# Exploring a minibinder against a lithostathine-1-alpha-like protein

A lone lysine stands among the aromatic, aliphatic and acidic side chains of this site, on a lithostathine-1-alpha-like protein from skates (Rajidae). The sequence shown may be just one domain of the protein.

Target: MPAASYTKDNVFIRAEKTWIEAQNFCRVEHSDLVSIQSLEENALVAQVLQSDMPAWIGLFNRHQSEYSWMWANGDEFIYSNWDNFYPMDYATMSVCVIMLNGRWKDVPCDFKFSFVCYRG

Starting minibinder, 78 residues: DEEEEEEDEEEEKFLERRLKRYKKAYRALKKELAEAEARGEEAARKVAFLKQLLEFIKRRIKKIREEIEEVKKRRRRR

Predicted structure:
């Protein structure tokens, strides 16, 4: 395993991968990219990340609609913590979501970042 | 006709709102980049990310401007 840190169910993986590669990595270990359902869960995920390091979380949108946000693990989309001006690109392309300093941005899914798996 | 003109007007307004949003984000991210660069190696990963994101946003702004010009040309031909 690449270097990782633990708090409870969240595992930070420092290897930089596209969103799909990151999801596959998490799923090989019988998990998925992290899902975030509350402010408290958001804070727990932010705790495992190093300051100033962007990381994939499990949120994506492939259907270019505000109603099409989906968590990789199938959880209902009920909570968000978008950064200022975000989401920006989902209406015109498929996008995936990173966390940076606790806030979310939608970006092209083929960017490469570290990521957070959820061990459940 | 009136229906086509209304559709073009709405499209132009939509594109102008998106352009304004991208431009605001670009300016904010440029400021964030400058602050991160001042922090040196401590923020090296953030600097690399912000540069990548700014280049992406710059390309999006260019594309939206081109789309706005196409709508304006259609409206002028009427």
């Amino acid at each position: 395993m690449p270097a990782a840190s633990y708090t409870k169910d969240n595992v930070f993986i420092r290897a930089e991968k596209t969103w799909i590669e990151a999801q596959n990595f998490c799923r090989v270990e019988h998990s998925d990219l992290v899902s975030i359902q509350s402010l408290e869960e958001n804070a727990l995920v932010a705790q495992v990340l190093q300051s100033d390091m962007p990381a994939w979380i499990g949120l994506f949108n492939r259907h270019q609609s505000e109603y099409s946000w989906m968590w990789a693990n199938g959880d209902e989309f009920i909570y968000s913590n978008w950064d200022n001006f975000y989401p920006m690109d989902y209406a015109t392309m498929s996008v995936c979501v990173i966390m940076l300093n606790g806030r979310w941005k939608d970006v092209p899914c083929d960017f490469k970042f570290s990521f957070v798996c959820y061990r459940g | 006709d009136e229906e086509e003109e209304e559709e073009d007007e709405e499209e132009e307004k939509f594109l102008e709102r998106r352009l304004k949003r991208y431009k605001k984000a670009y300016r904010a991210l440029k400021k964030e980049l400058a602050e991160a660069e001042a922090r040196g190696e401590e923020a090296a990963r953030k600097v690399a990310f912000l540069k990548q994101l700014l280049e992406f946003i710059k390309r999006r702004i260019k594309k939206i401007r081109e789309e706005i010009e196409e709508v304006k040309k259609r409206r002028r031909r009427r």

Every structure and binding outcome here comes from computer prediction, not experiment.

The lysine, target K105, lies on a strand. Binder helix 1 runs along the target loop containing F85, M88 and D89, while helix 2 covers target P54, I98, L100, F111 and F113. Mutations are always in the binder, and each variant is built on the current lead, initially the starting design.

## L29→Y and L53→M

Is this pair a favourable change for binding?

Result: It is predicted to be neutral, and the lead is unchanged. In helix 1, binder L29 only grazes target Y86 and K105, whereas tyrosine hydrogen-bonds to both. In helix 2, the methionine trades packing on target K105 for V107. Losses elsewhere, including binder R39's salt bridge to target D52, may offset the new bonds.

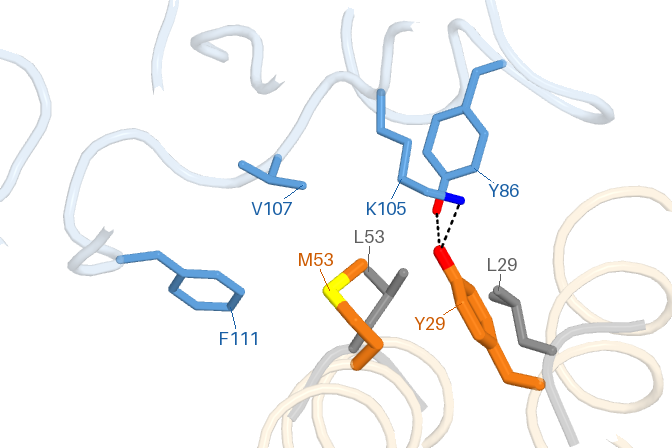
L53→M and L29→Y beside target Y86, K105, V107 and F111, with old side chains gray, new ones orange and target residues blue. These views use one predicted model apiece and draw its polar contacts as dashes; the text follows the consensus of the predictions, so the two can differ.

## F49→E and I57→R

Is this variant a stronger binder than the current lead, or a weaker one?

Result: A far weaker one, by prediction, with no reliable placement on the target. In helix 2, binder F49 normally covers target P54, I98, L100, K105 and F113, and binder I57 rests on target M88. Both mutations put charge against largely nonpolar surface, where shedding water is probably costly.

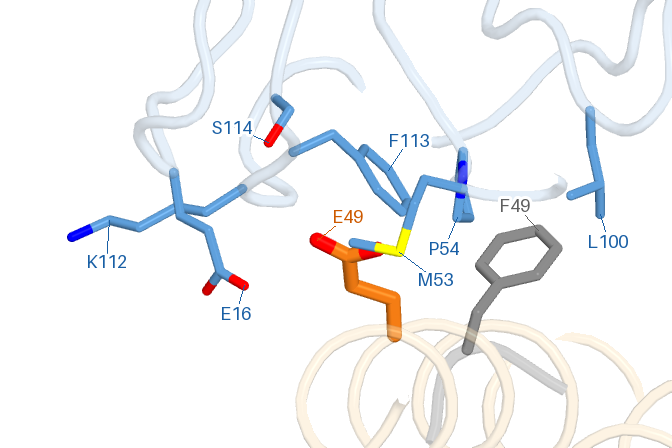
F49→E near target M53, P54, L100 and F113.

## R18→E and R39→M

Does binding go down after these helix 1 mutations?

Result: Yes, predicted binding drops. Binder position 18 merely shifts from brushing target T92 to brushing A91, but the methionine gives up R39's salt bridge to target D52. Binder Y22 also loses target D89. Removing positive charges may suit this acidic site poorly.

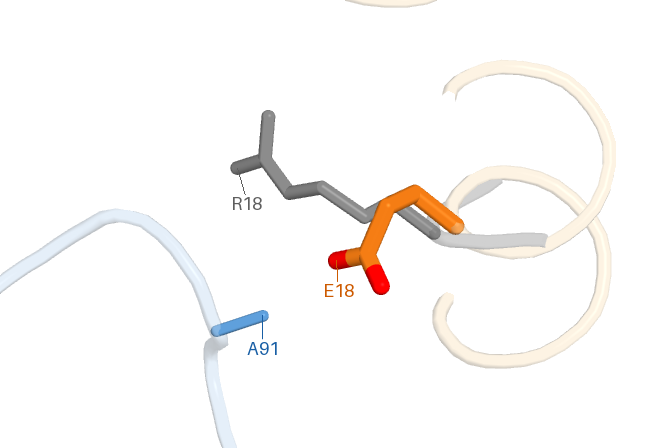
R18→E near target A91, with the old binder laid onto the new pose.

## Q52→M and F56→R

Do these helix 2 mutations favour binding?

Result: No, they are predicted to be highly unfavourable. Binder position 52 packs on target F111 before and after. Binder F56 lies against target D89, M93, P108 and F111; arginine forms a salt bridge with D89 but leaves M93. The bridge may be poor compensation for an aromatic ring.

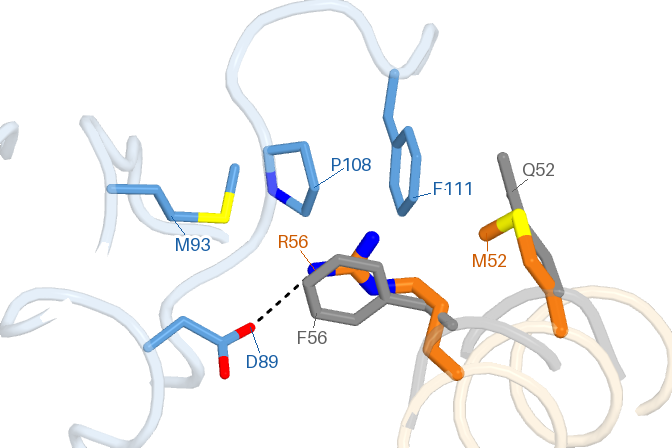
F56→R and Q52→M with target D89, M93, P108 and F111.

## L53→R and F56→Q

Which describes this variant, stronger or weaker than the lead?

Result: Much weaker in the model, which finds no trustworthy pose. Binder L53 had packed on target K105, so arginine could bring like charges together. Glutamine removes the ring lying against target P108 and F111. Both make a nonpolar face of helix 2 polar.

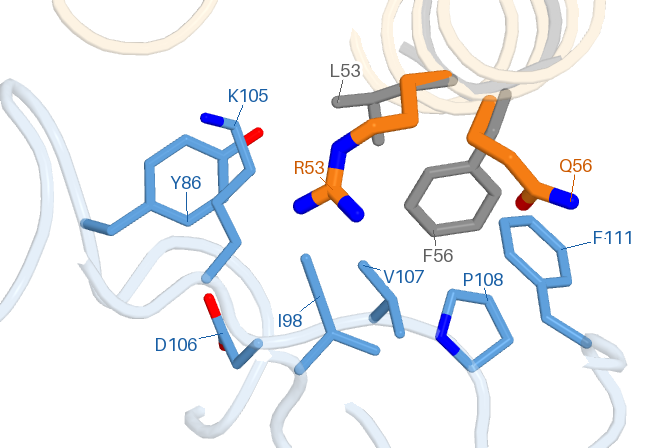
L53→R and F56→Q laid onto the earlier pose, near target K105, V107, P108 and F111.

## R18→I and K24→R

After these helix 1 mutations, does binding fall?

Result: No, predicted binding stays about level, and the lead stands. Binder position 18 remains at the fringe, now beside target A91. Binder K24 packs on target F85, while arginine hardly reaches it. Neither original side chain seems essential in this design.

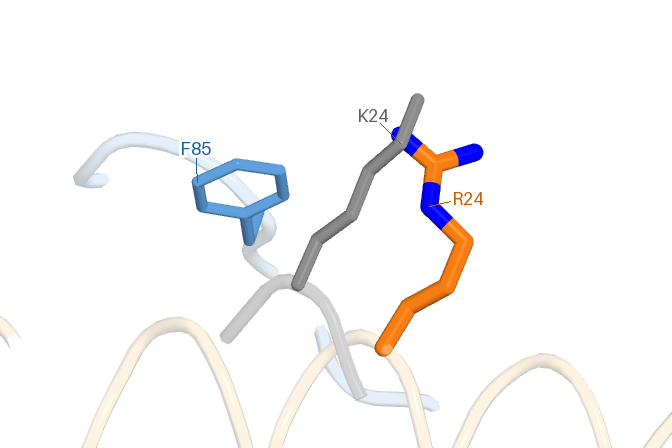
K24→R beside target F85.

## R45→K and L53→F

Are these helix 2 mutations favourable?

Result: Yes, favourable by prediction, and the variant becomes the current lead. Binder K45 keeps the arginine's packing on target M53 and adds a salt bridge to target E16. Where leucine touched target K105, binder F53 reaches target Y86, M88, V107 and F111, plausibly filling a nonpolar hollow better. Binder E32 also pairs with target K105. The gain cannot be assigned to either mutation alone.

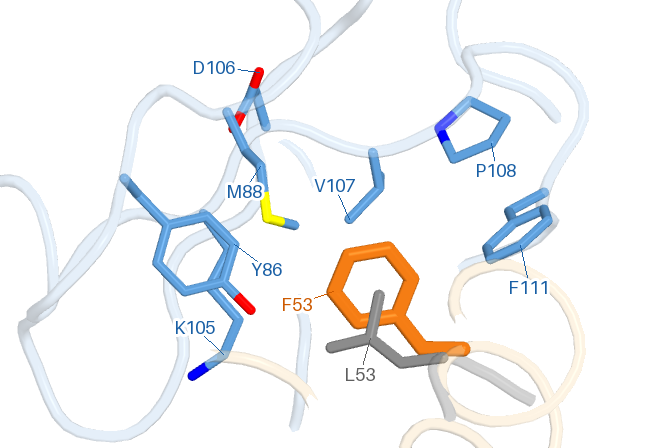
L53→F among target Y86, M88, K105, V107 and F111.

## Y22→R and F49→Y

Does this variant bind more strongly or more weakly than the lead?

Result: More weakly, the model predicts. In helix 1, binder R22 keeps target M88 but loses the tyrosine's hydrogen bond to target D89. Binder Y49 hydrogen-bonds to the backbone of target D52 and leaves target I98, K105, V107 and F113. The pose shifts, perhaps because the hydroxyl draws the ring out of its nonpolar seat.

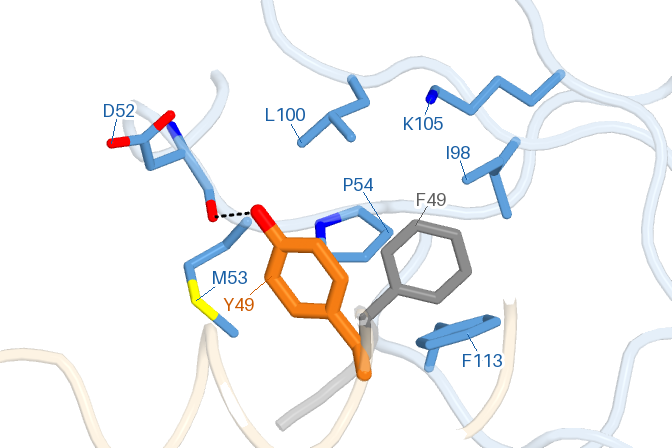
F49→Y with target D52, P54, I98, L100 and F113.

## Q52→L and F53→R

Is binding reduced by this pair?

Result: Yes, predicted binding falls sharply. The leucine preserves packing on target F111. Binder R53 replaces the ring's broad packing with a salt bridge to target D89 and hydrogen bonds to target Y86 and the D106 backbone, while binder R60 loses its own bridge to D89. These polar links apparently cannot substitute for nonpolar burial.

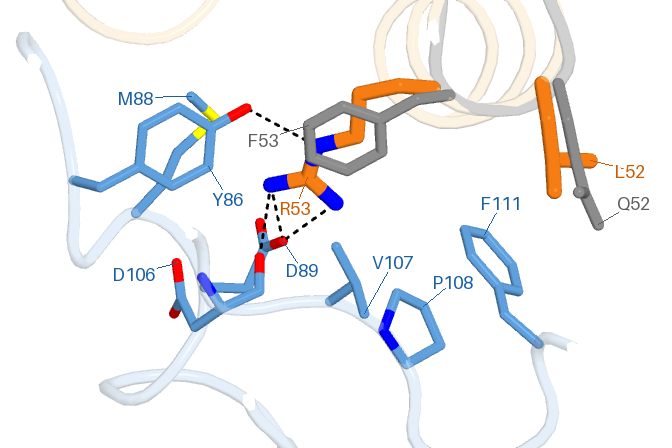
F53→R and Q52→L with target Y86, D89, D106 and F111.

## Q52→E and F53→R

Is this combination good for binding?

Result: No, it is predicted to be very harmful, and the docking becomes uncertain. Glutamate puts a charge where glutamine met target F111, and arginine again displaces the ring on target Y86 and V107. A large drop with either partner makes F53→R the likely common cause.

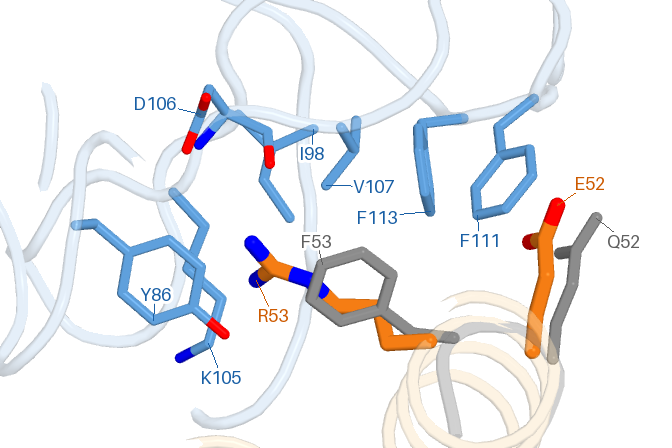
F53→R and Q52→E laid onto the earlier pose, near target Y86, V107 and F111.

## E32→R and A43→M

Stronger or weaker than the current lead?

Result: Far weaker by prediction, without a dependable pose. Binder E32, in helix 1, pairs with target K105 despite lying near target D83, so reversing its charge could repel the lysine. Binder A43, in the loop between the helices, rests on target D52, where methionine may be too bulky.

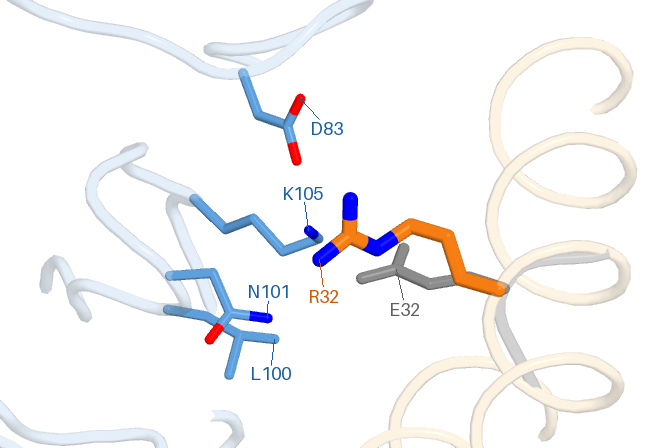
E32→R laid onto the earlier pose, near target D83, N101 and K105.

## R18→A and L29→Y

Does binding decline with these mutations?

Result: Yes, steeply in the prediction, and the model cannot settle on a complex. Alanine removes the hydrogen bond that binder R18 makes to target T92 in this lead, and tyrosine adds bulk beside target Y86 and K105. Both Y29 and the loss of R18 were tolerated in earlier variants, so the contacts do not explain a drop this large.

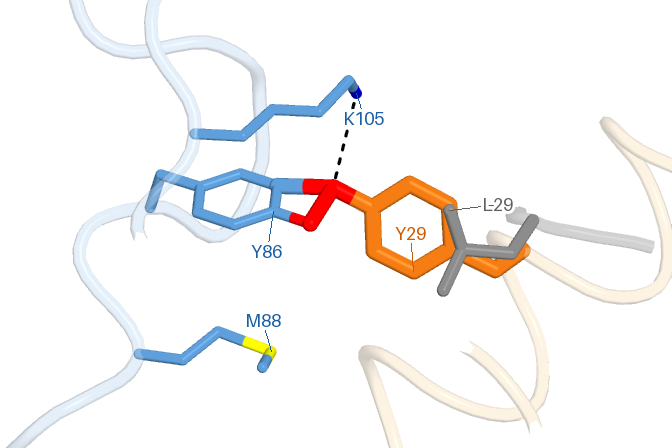
L29→Y near target Y86, M88 and K105.

## K24→G and Q52→M

Does this pair count as favourable?

Result: Yes, predicted binding improves, and this becomes the current lead. Glycine gives up most of binder K24's contact with target F85. Binder M52 packs on target F111 as glutamine did, but its nonpolar chain may suit the ring better. Elsewhere, binder F56 gains target Y90, and binder K46 hydrogen-bonds to target N101. Neither mutation is isolated, though the result suggests F56→R caused the earlier drop alongside Q52→M.

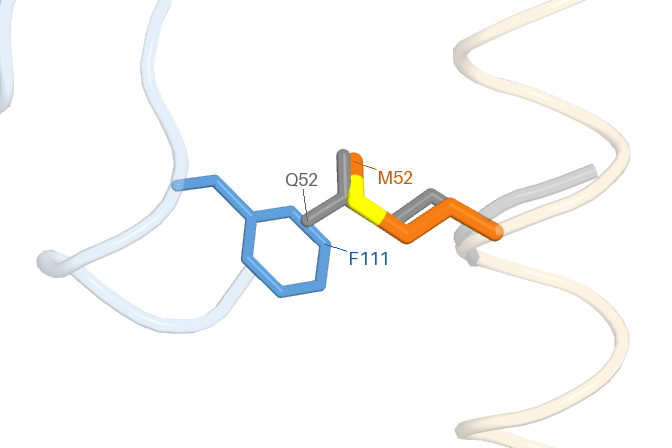
Q52→M against target F111.

## R18→L and Y22→T

Is the variant a stronger or a weaker binder than the lead?

Result: A much weaker one, as modelled. Binder R18 now forms a salt bridge with target D89, which leucine exchanges for packing on target Y90. Binder Y22 packs on target M88 and Y90 and hydrogen-bonds to the D89 backbone; threonine only skims M88, probably being too short to span the gap.

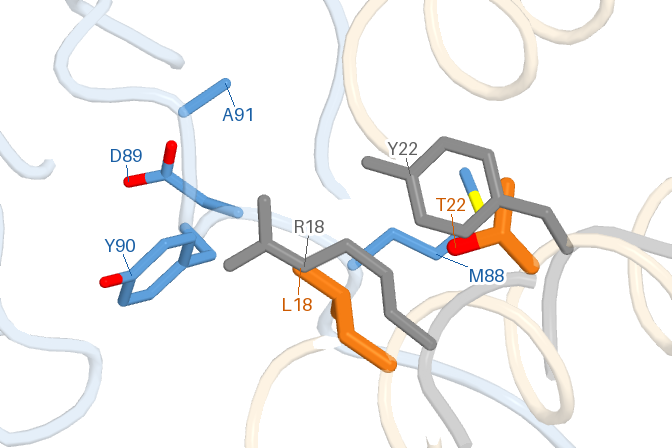
Y22→T and R18→L with target M88, D89, Y90 and A91.

## R18→H and F49→H

Does binding go down with these histidines?

Result: Yes, the predicted loss is large. Binder H18 holds target D89 by a hydrogen bond in place of the salt bridge. Binder H49 retains target P54 and F113 but loses I98, L100, K105 and V107. The smaller, more polar ring seems a poor match for that patch.

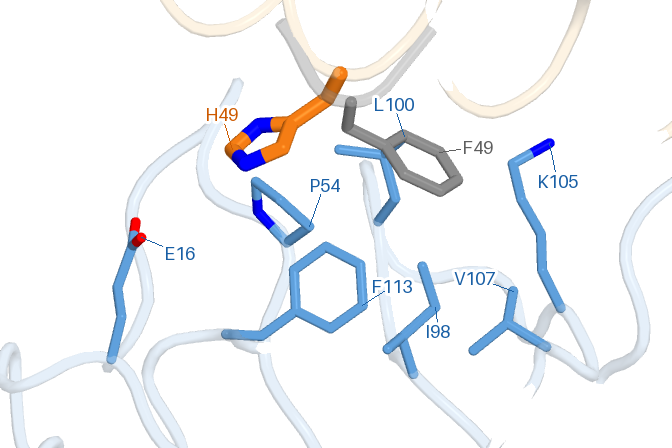
F49→H among target P54, I98, L100, V107 and F113.

## R21→L and K46→M

Is this a favourable change?

Result: No, unfavourable by prediction. In helix 1, leucine packs on target F85 and M88 but lacks binder R21's hydrogen bond to the target P87 backbone. In helix 2, methionine keeps binder K46's packing on target D52 and L100 but loses the salt bridge to D52 and the hydrogen bond to N101. The charged tips probably matter here.

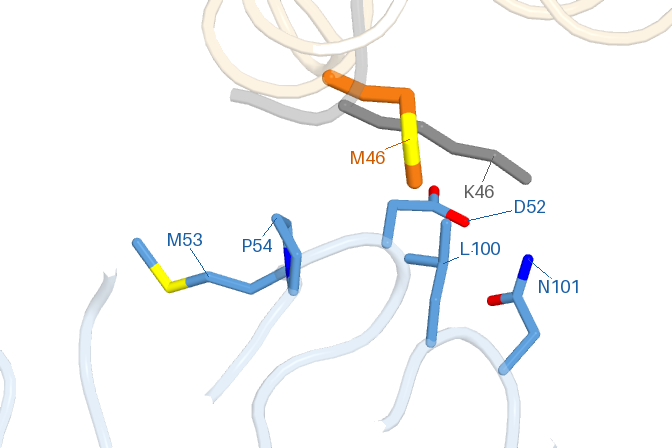
K46→M with target D52, L100 and N101.

## E42→Q and F53→I

Would this variant be stronger or weaker than the lead?

Result: Weaker, according to the model. Binder E42, in the loop, scarcely meets target D52, and glutamine makes no lasting contact. Binder F53 packs on target Y86, Y90 and V107, while isoleucine keeps only V107. Being nonpolar appears insufficient without the ring's reach.

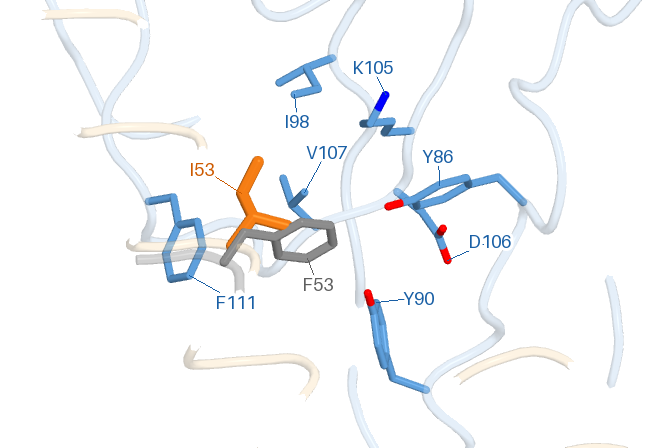
F53→I among target Y86, Y90 and V107.

## Y22→E and L29→K

Does binding fall after these mutations?

Result: Yes, predicted binding falls a long way, and no convincing pose emerges. Glutamate removes the ring on target M88 and Y90 and places negative charge near target D89. Lysine brings positive charge near target K105, which binder L29 only brushed. Either could be repulsive.

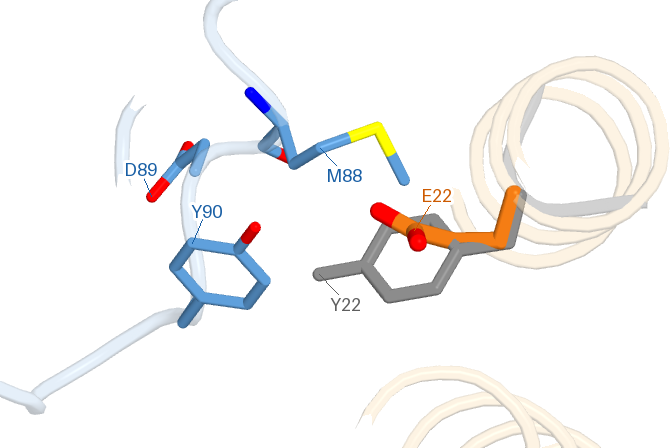
Y22→E laid onto the earlier pose, near target M88, D89 and Y90.

## What does this target want from a binder?

The best design carries K24→G, R45→K, Q52→M and L53→F. It is predicted to bind far better than the start, with a confidently modelled interface.

Final design: DEEEEEEDEEEEKFLERRLKRYKGAYRALKKELAEAEARGEEAAKKVAFLKMFLEFIKRRIKKIREEIEEVKKRRRRR

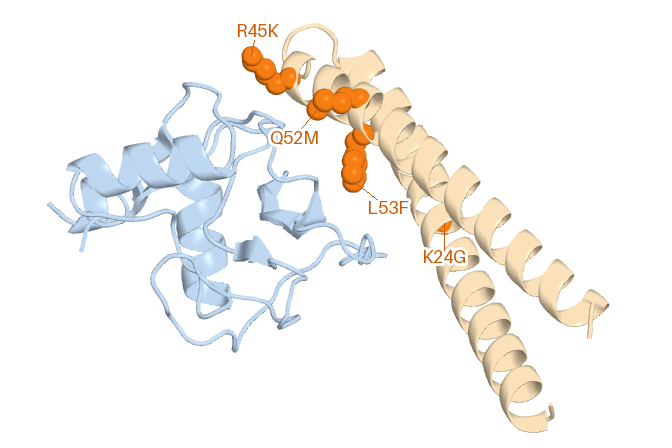
The final complex, with the target pale blue, the binder pale orange and side chains that differ from the start as orange spheres.

The predictions favour an aromatic core. On helix 2, binder F49 covers the target patch around P54, I98, L100 and F113, binder F53 reaches target Y86, Y90 and V107, and binder F56 lies on target Y90, M93 and P108. Methionine at binder position 52 suits target F111, and helix 1 adds Y22 against target M88 and Y90.

Around that core, they favour complementary charges: binder R18 with target D89, binder R39 and K46 with target D52, binder K45 with target E16, and binder E32 with target K105. Binder R21 adds a hydrogen bond to the target backbone, while binder position 24 needs no large side chain.

The predictions argue against charged, more polar or smaller replacements for the core rings, even where these form new salt bridges or hydrogen bonds, and against placing like charges near target D89 or K105. Because the mutations come in pairs, each single-position preference remains an inference.